A tryptophan on a β-strand marks the binding site on the ribosomal silencing factor RsfS from Myxococcota. Around it lie strand residues both hydrophobic and acidic, a helical stretch rich in tyrosine and leucine, and a loop bearing a further tyrosine. Every structure and outcome described here comes from computational prediction, and none from measurement.

The target sequence is: MANQAEGARLKTESSSPSSQTPVVGRELALKIAEAALEKKATRIEIIDVRDKVDYTDYVVVMSGRSDRQVAAIAGGVEEDLKHKYGARCSGVEGLPQGNWVLLDFGDVVVHIFHQDTRGYYDLEALWLDADRVEFEGQQANEGFVFP

The starting design, a minibinder of 74 residues, is: PSKEEIVKELIEEVENSEYPSEYILVILQVLLKAYQEGDEEKIELAKKQLRKVVKEFKKEYPDSEVADKILEFV

Structure prediction before any mutation:
């Protein structure tokens, strides 16, 4: 039992767990974009829709190069957010087809398009008048969101 | 009934349908807001996109009565 006292002295820093609130809103959208970048999603846009609709706060749109990559991005985002932050989807649509996947996180709705399908639906046109959120790592090809 | 009231009813019908579609709900919510604000350009854009999405949905669920109602409205 002496090790317990020695361990306490060796851990002289008294740090509490980080005071972390649940990941919601803008921060949730940023974490989703980060996870999507790790899965090689492209053309990621974060759209602030808080004054445009009532069903969500942010819309995140992105592309995958194939239906299988779209599915992998969707699964990777969902698992990363769940495991790292306890953020769970309340709805998932578009699997296994992988043409257009929707992940509903409540505060954020994620749209993952096969690159050939994105232009057909042109979903972003609904929010041309909404602000885009800039985030780290978006500079791959044309990774910047226009101001 | 007004166009806004019709869209509210359609949203409820999709939510209560056998296969509620978040794709359709997303666009219906945009359309509702556009009617509330009188934004004619966004109304027409949302209707165009809703037709595309609902037609694809109907290929998967051909017996959807709410999809038929939406296509008739837009």
């Amino acid at each position: 039992m002496a090790n317990q006292a020695e361990g306490a002295r060796l851990k002289t820093e008294s740090s509490s767990p980080s005071s972390q609130t649940p990941v919601v809103g803008r921060e949730l959208a940023l974490k989703i974009a980060e996870a999507a970048l790790e899965k090689k999603a492209t053309r990621i846009e974060i759209i602030d829709v808080r004054d445009k609709v009532d069903y969500t706060d942010y819309v995140v749109v992105m592309s995958g190069r194939s239906d299988r990559q779209v599915a992998a991005i969707a699964g990777g985002v969902e698992e990363d957010l769940k495991h790292k932050y306890g953020a769970r989807c309340s709805g998932v649509e578009g699997l296994p087809q992988g043409n257009w996947v929707l992940l509903d996180f409540g505060d954020v709705v994620v749209h993952i398009f096969h690159q050939d399908t994105r232009g057909y639906y042109d979903l972003e046109a609904l929010w041309l008048d909404a602000d885009r959120v800039e985030f780290e790592g978006q500079q791959a090809n044309e990774g910047f969101v226009f101001p | 009934p007004s166009k806004e009231e019709i869209v509210k009813e359609l949203i409820e019908e999709v939510e209560n349908s056998e296969y509620p579609s978040e794709y359709i709900l997303v666009i219906l919510q945009v359309l509702l807001k556009a009617y509330q604000e009188g934004d004619e350009e966004k109304i027409e854009l949302a209707k165009k996109q809703l037709r595309k999405v609902v037609k694809e949905f109907k290929k998967e669920y051909p017996d959807s009565e709410v999809a038929d109602k939406i296509l008739e409205f837009v």

The binder meets RsfS with its second and third helices. From helix 2, Glu22 and Tyr23 lie against the target's strands, with Tyr23 touching the tryptophan, Trp100, while binder Val26 and Gln29 meet the loop at target Tyr55. From helix 3, Lys42, Gln49 and Lys52 form hydrogen bonds to the target backbone between Tyr120 and Leu126. Each variant carries a mutation in the binder and is compared with the reference, the best design up to that point, which at first is the starting design.

Mutating Gln29 to His leaves predicted affinity about the same. On helix 2, both side chains rest against target Tyr55, and exchanging an amide for an aromatic ring brings no new interaction. The starting design remains the reference.

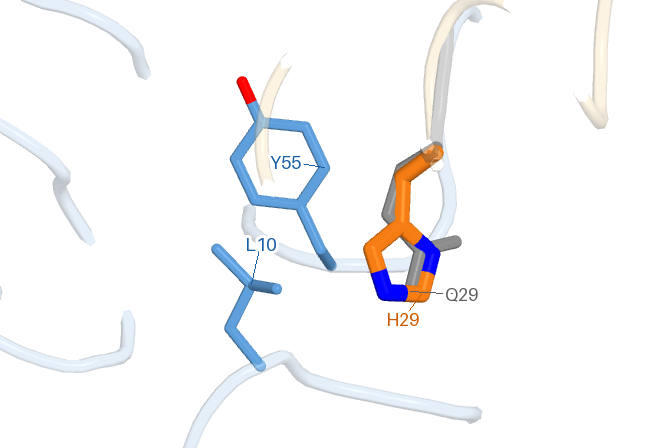
Gln29 to His beside target Leu10 and Tyr55, with the old side chain in gray, the new one in orange and the target's residues in blue. Here and below, any dashes link polar atoms that lie close in one sampled model; the text goes by what most predictions agree on, which may be fewer bonds.

The Glu56 to Ile variant scores below the reference. The glutamate, on helix 3, only grazes target Tyr120 and Tyr121, whereas isoleucine settles against target Leu95 and Tyr121, and binder Glu22 gains a hydrogen bond to target Tyr55. These added contacts do not explain the decline, and the mutation is set aside.

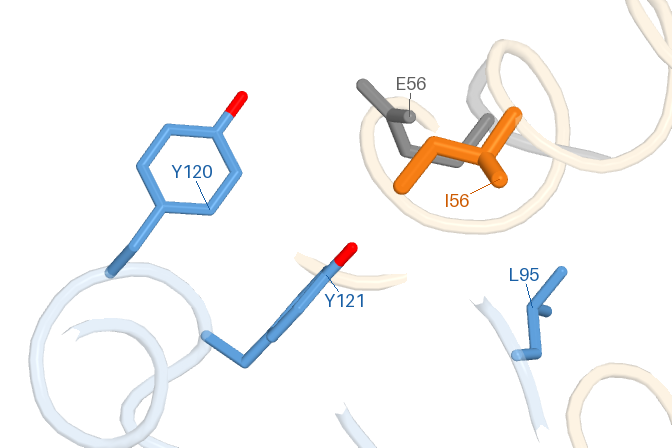
Glu56 to Ile, shown with target Leu95, Tyr120 and Tyr121.

With Gln29 to Pro, predicted affinity is far higher. Proline lies against target Tyr55 as glutamine does, but the backbone of binder Val26, about a turn earlier, now forms a hydrogen bond to that tyrosine. Proline restricts the backbone and has no amide hydrogen to donate within the helix, so it may adjust this turn in a way that makes the Val26 backbone available to the target. This variant becomes the reference.

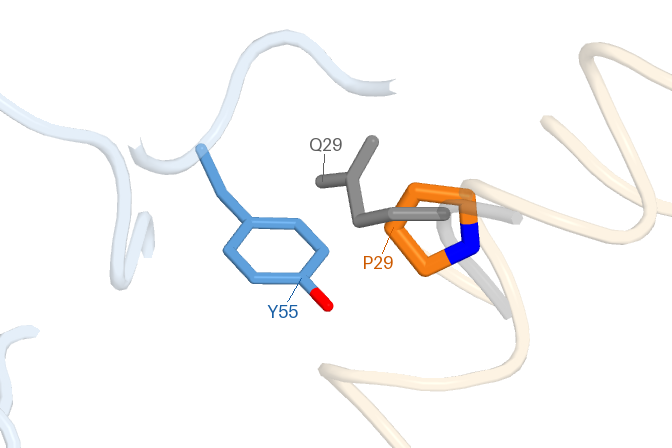
Gln29 to Pro next to target Tyr55.

Changing Gln49 to Asn lowers predicted affinity. From helix 3, glutamine hydrogen-bonds to the backbone of target Tyr121 and Asp122 and leans on Leu126. Asparagine makes only faint contact with this stretch, and binder Leu45 also loses its hold on target Ala125 and Leu126. The amide group is the same, so the likely difficulty is reach, the side chain being a methylene shorter.

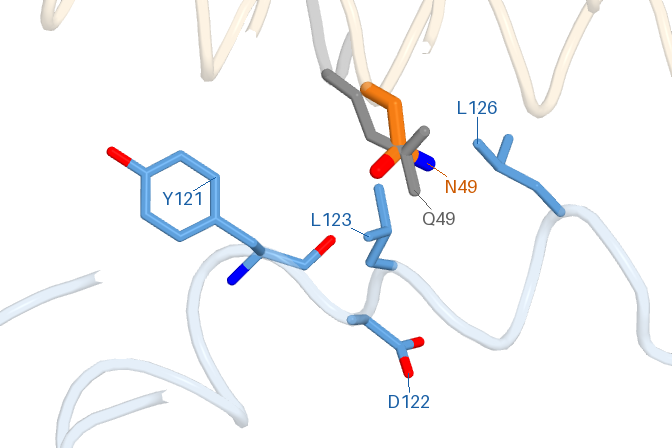
Gln49 to Asn among target Tyr121, Asp122, Leu123 and Leu126.

Pro29 to Ala scores far below the reference. Alanine still touches target Tyr55, but the hydrogen bond between that tyrosine and the binder's Val26 backbone disappears. Binder Glu22 also comes near the like charge of target Glu93, and a new salt bridge from binder Lys33 to target Asp54 evidently does not compensate. This suggests that proline contributes through backbone geometry, which a small nonpolar side chain alone cannot reproduce.

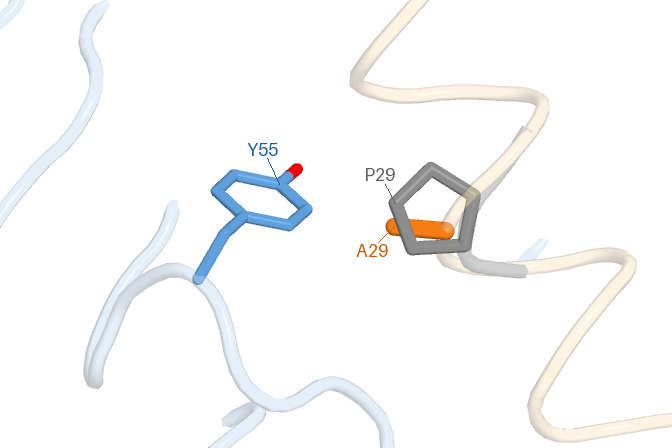
Pro29 to Ala, with target Tyr55 alongside.

Predicted affinity is much lower for Gln49 to Trp. The indole contacts target Trp100, Tyr121, Leu123 and Leu126, but glutamine's hydrogen bonds to the target backbone are gone. Binder Ile27 also parts from target Leu123, and binder Leu45 from target Leu126. Together with the asparagine result, this implies that a well-placed polar group is worth more here than broad hydrophobic contact, so Gln49 stays.

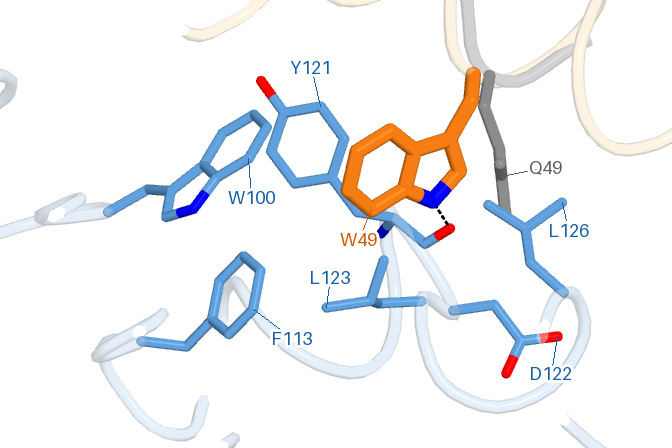
Gln49 to Trp amid target Trp100, Phe113, Tyr121, Asp122, Leu123 and Leu126.

The charge reversal Lys52 to Glu falls far below the reference. This helix 3 lysine lies along target Tyr120 and Tyr121 and donates a hydrogen bond to the backbone of Tyr120. Glutamate stays against both rings, but it cannot donate to a backbone carbonyl and bonds to the Tyr120 side chain instead. Elsewhere, binder Tyr23 gains contact with target Gly94 and Leu95, binder Ile27 leaves target Leu123, and binder Glu22 nears target Glu93. The lost backbone bond and the extra negative charge facing an acidic site may both contribute.

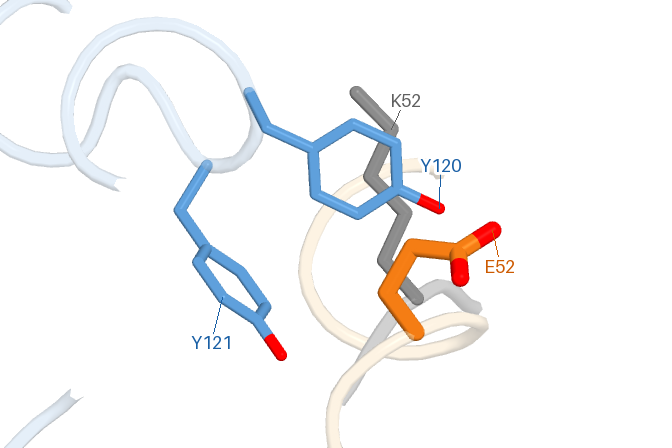
Binder Lys52 to Glu beside target Tyr120 and Tyr121.

For Val30 to Ile, predicted affinity drops sharply. The valine, on helix 2, fits against target Leu126 and Trp127. Isoleucine keeps these partners and also reaches the target's Val53, while binder Val26 picks up target His111. However, binder Glu22 loses contact with target Leu102, as does binder Ile27 with target Leu123. The added bulk plausibly changes how the whole helix sits, at a cost greater than the local gain.

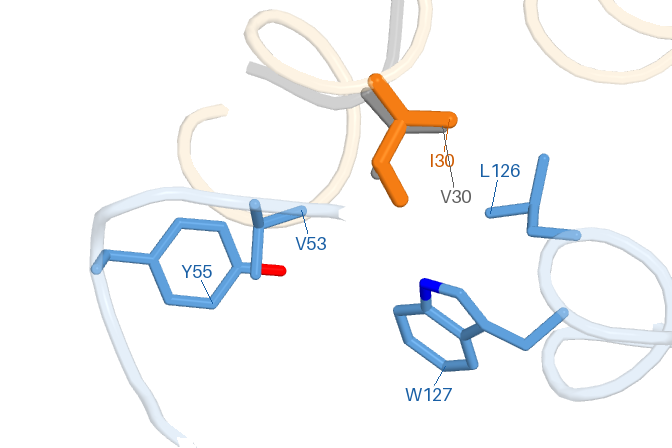
Val30 to Ile with target Val53, Tyr55, Leu126 and Trp127.

The variant carrying Glu56 to Tyr scores far below the reference. Where glutamate scarcely reaches target Tyr121, the new ring rests against it, and binder Val26 gains contact with target His111. As with isoleucine at this position, the contacts leave the loss unexplained, and Glu56 is retained.

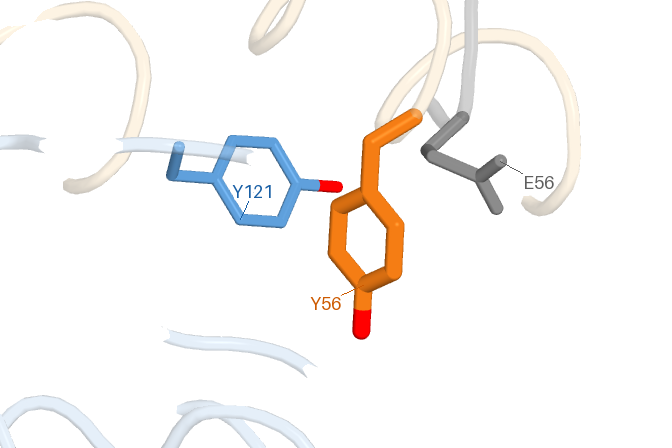
Glu56 to Tyr near target Tyr121.

Mutation of Ala46 to Leu gives a much lower predicted affinity. The alanine, on helix 3, just brushes target Leu126, whereas leucine meets target Tyr121 and the binder shifts on the site. Binder Tyr23 finds new contacts at target Gly94 and Leu102, but the Val26 backbone loses its bond to target Tyr55, and binder Glu22 and Ile27 lose their packing against target Glu93 and Leu123, respectively. The original arrangement seems to have too little room for leucine.

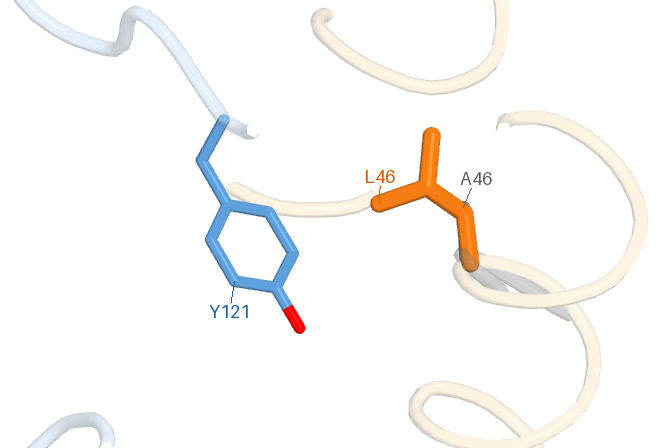
Ala46 to Leu with target Tyr121, the old binder laid onto the new pose.

Pro29 to Arg places the design far below the reference. Arginine maintains contact with target Tyr55, yet the hydrogen bond from the binder's Val26 backbone is lost, binder Ile27 separates from target Leu123, and binder Glu22 approaches the like-charged target Glu93. Glutamine, histidine, alanine and arginine all touch the tyrosine, but only proline is accompanied by the backbone bond, which supports that bond as a source of its advantage.

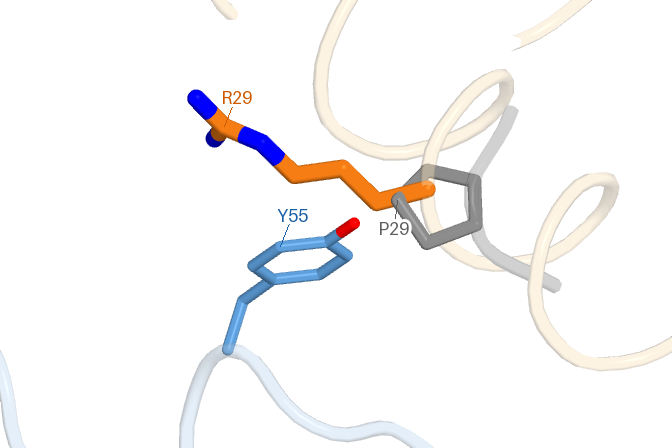
Pro29 to Arg beside target Tyr55.

Predicted affinity is higher with Glu22 to Leu. On helix 2, the glutamate lies against target Glu93 and Leu102, with its charge close to that of target Asp104. Leucine preserves both packing contacts and the hydrogen bond from its own backbone to Glu93, and it extends to target Gly91. The gain probably reflects relief of charge repulsion together with a better nonpolar fit over the strands. This variant, carrying both Leu22 and Pro29, becomes the reference.

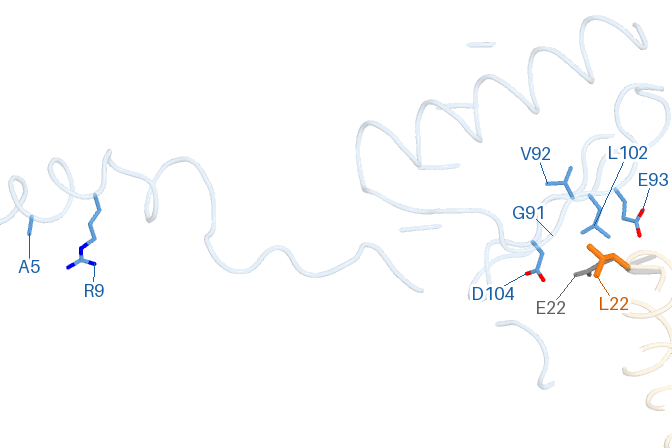
Glu22 to Leu with target residues including Gly91, Val92, Glu93, Leu102 and Asp104.

Val30 to Thr scores below the new reference. Threonine keeps valine's contact with target Leu126 but gives up Trp127, and binder Ile27 loses target Leu123. Because the two side chains are similar in shape, the likely cause is a hydroxyl replacing a methyl on a hydrophobic patch. With the isoleucine result, this points to a position sensitive to both size and polarity.

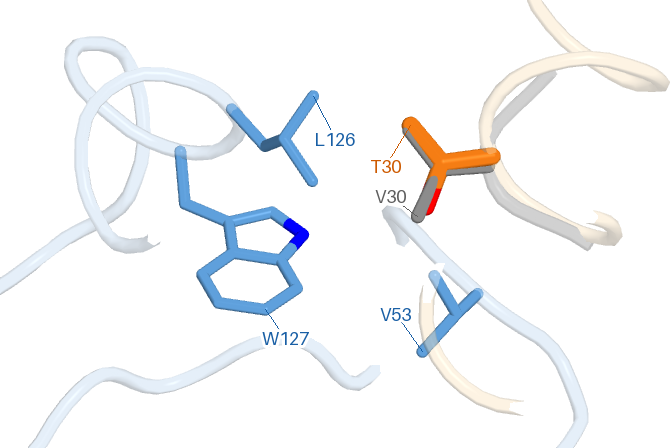
Val30 to Thr alongside target Val53, Leu126 and Trp127.

On changing Ala46 to Trp, predicted affinity falls steeply. In place of alanine's light touch on target Leu126, the indole engages target Trp100, Tyr121 and Leu123, and the binder is displaced. Binder Leu22 trades target Gly91 for Asp104 and Val109, binder Val26 loses its bond to target Tyr55 and its contact with Leu102, and binder Glu15 ends up near the like charge of target Asp54. Both larger residues tried here move the binder, so alanine's value appears to lie in its small size.

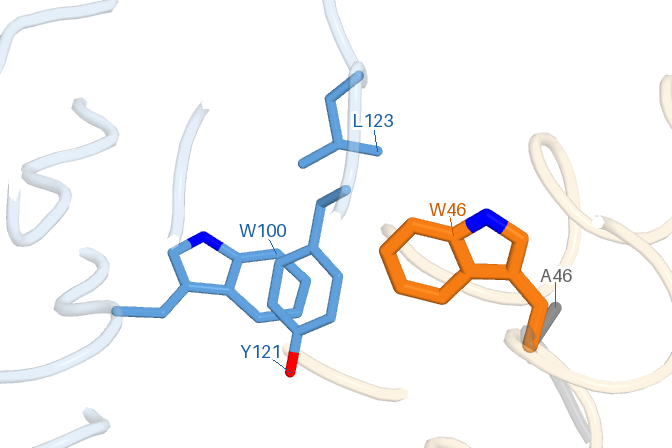
Ala46 to Trp with target Trp100, Tyr121 and Leu123, the old binder superimposed on the new pose.

The Lys42 to Trp variant ranks far below the reference. From helix 3, lysine donates a hydrogen bond to the backbone of target Leu126 and forms a salt bridge with target Asp129. With tryptophan, the prediction cannot place the binder reliably, so no new contacts can be described. Loss of the charged anchor is a reasonable explanation, although the bulk of the indole may also matter.

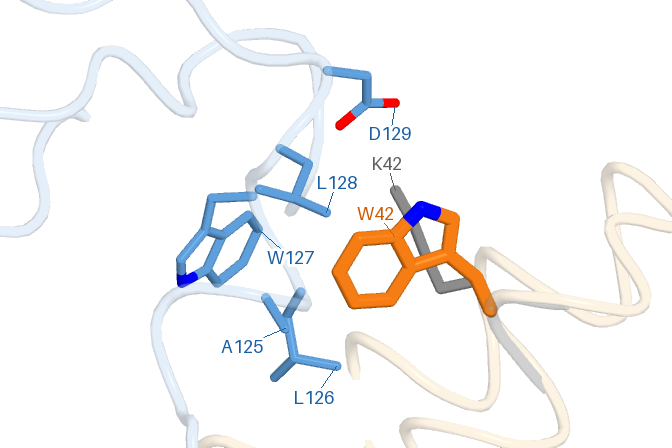
Lys42 to Trp near target Ala125, Leu126, Trp127, Leu128 and Asp129, the variant laid onto the earlier design's pose.

Leu45 to Ile scores about level with the reference. The leucine, on helix 3, touches target Ala125 and Leu126, while isoleucine retains only Ala125. Binder Asp39 also approaches the like charge of target Asp129, and binder Ile27 loses target Leu123. That these changes cost so little suggests that loss of the Ile27 contact does not by itself account for the earlier declines. Leu45 is kept.

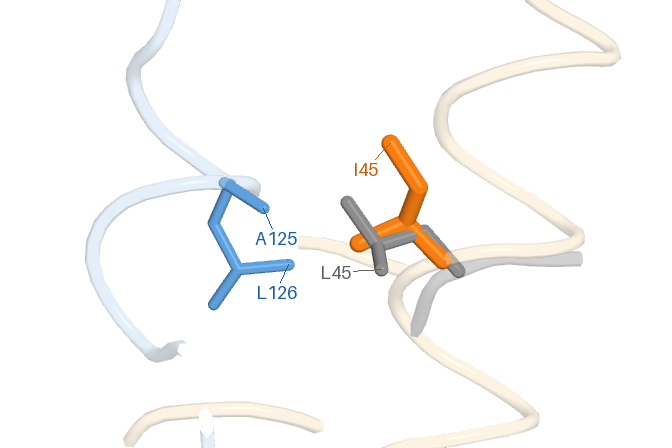
Leu45 to Ile beside target Ala125 and Leu126.

The best design overall therefore combines Gln29 to Pro with Glu22 to Leu. Its predicted affinity is far higher than that of the starting design, and its interface is modelled with confidence.

Its sequence is: PSKEEIVKELIEEVENSEYPSLYILVILPVLLKAYQEGDEEKIELAKKQLRKVVKEFKKEYPDSEVADKILEFV

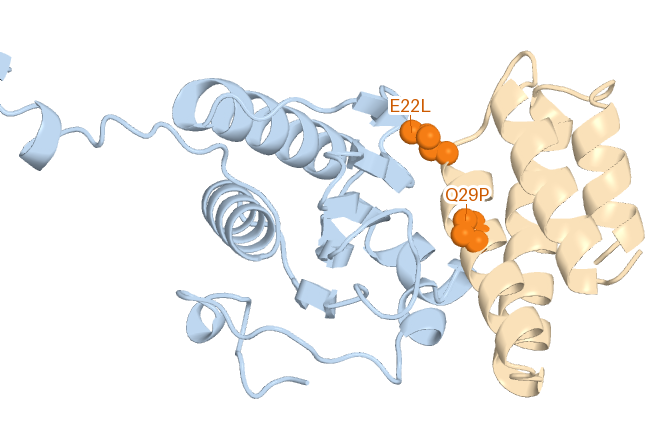
The whole final complex, with the target in pale blue, the binder in pale orange and the changed side chains, Leu22 and Pro29, as orange spheres.

The predictions favor a binder whose helix 2 offers RsfS a closely fitted, largely nonpolar face. Leucine suits position 22, near the acidic target residues Glu93 and Asp104. Proline is favored at 29, where it accompanies a hydrogen bond between the Val26 backbone and target Tyr55, and valine at 30, against target Leu126 and Trp127. Binder Tyr23 and Val53 cover target Trp100, with the tyrosine also bonding to the target backbone, although neither position is tested by mutation.

On helix 3, the predictions favor long hydrogen-bond donors that reach the target backbone: Lys42 at target Leu126, with its salt bridge to Asp129, Gln49 at target Tyr121 and Asp122, and Lys52 at target Tyr120. Position 45 accepts leucine or isoleucine, and position 46 is best left small. They disfavor an acid at 22 or 52, a larger or more polar residue at 30, a shorter amide at 49, and the exchange of polar residues at 42, 49 or 56 for bulky hydrophobic ones, even where the exchange adds contact with the target.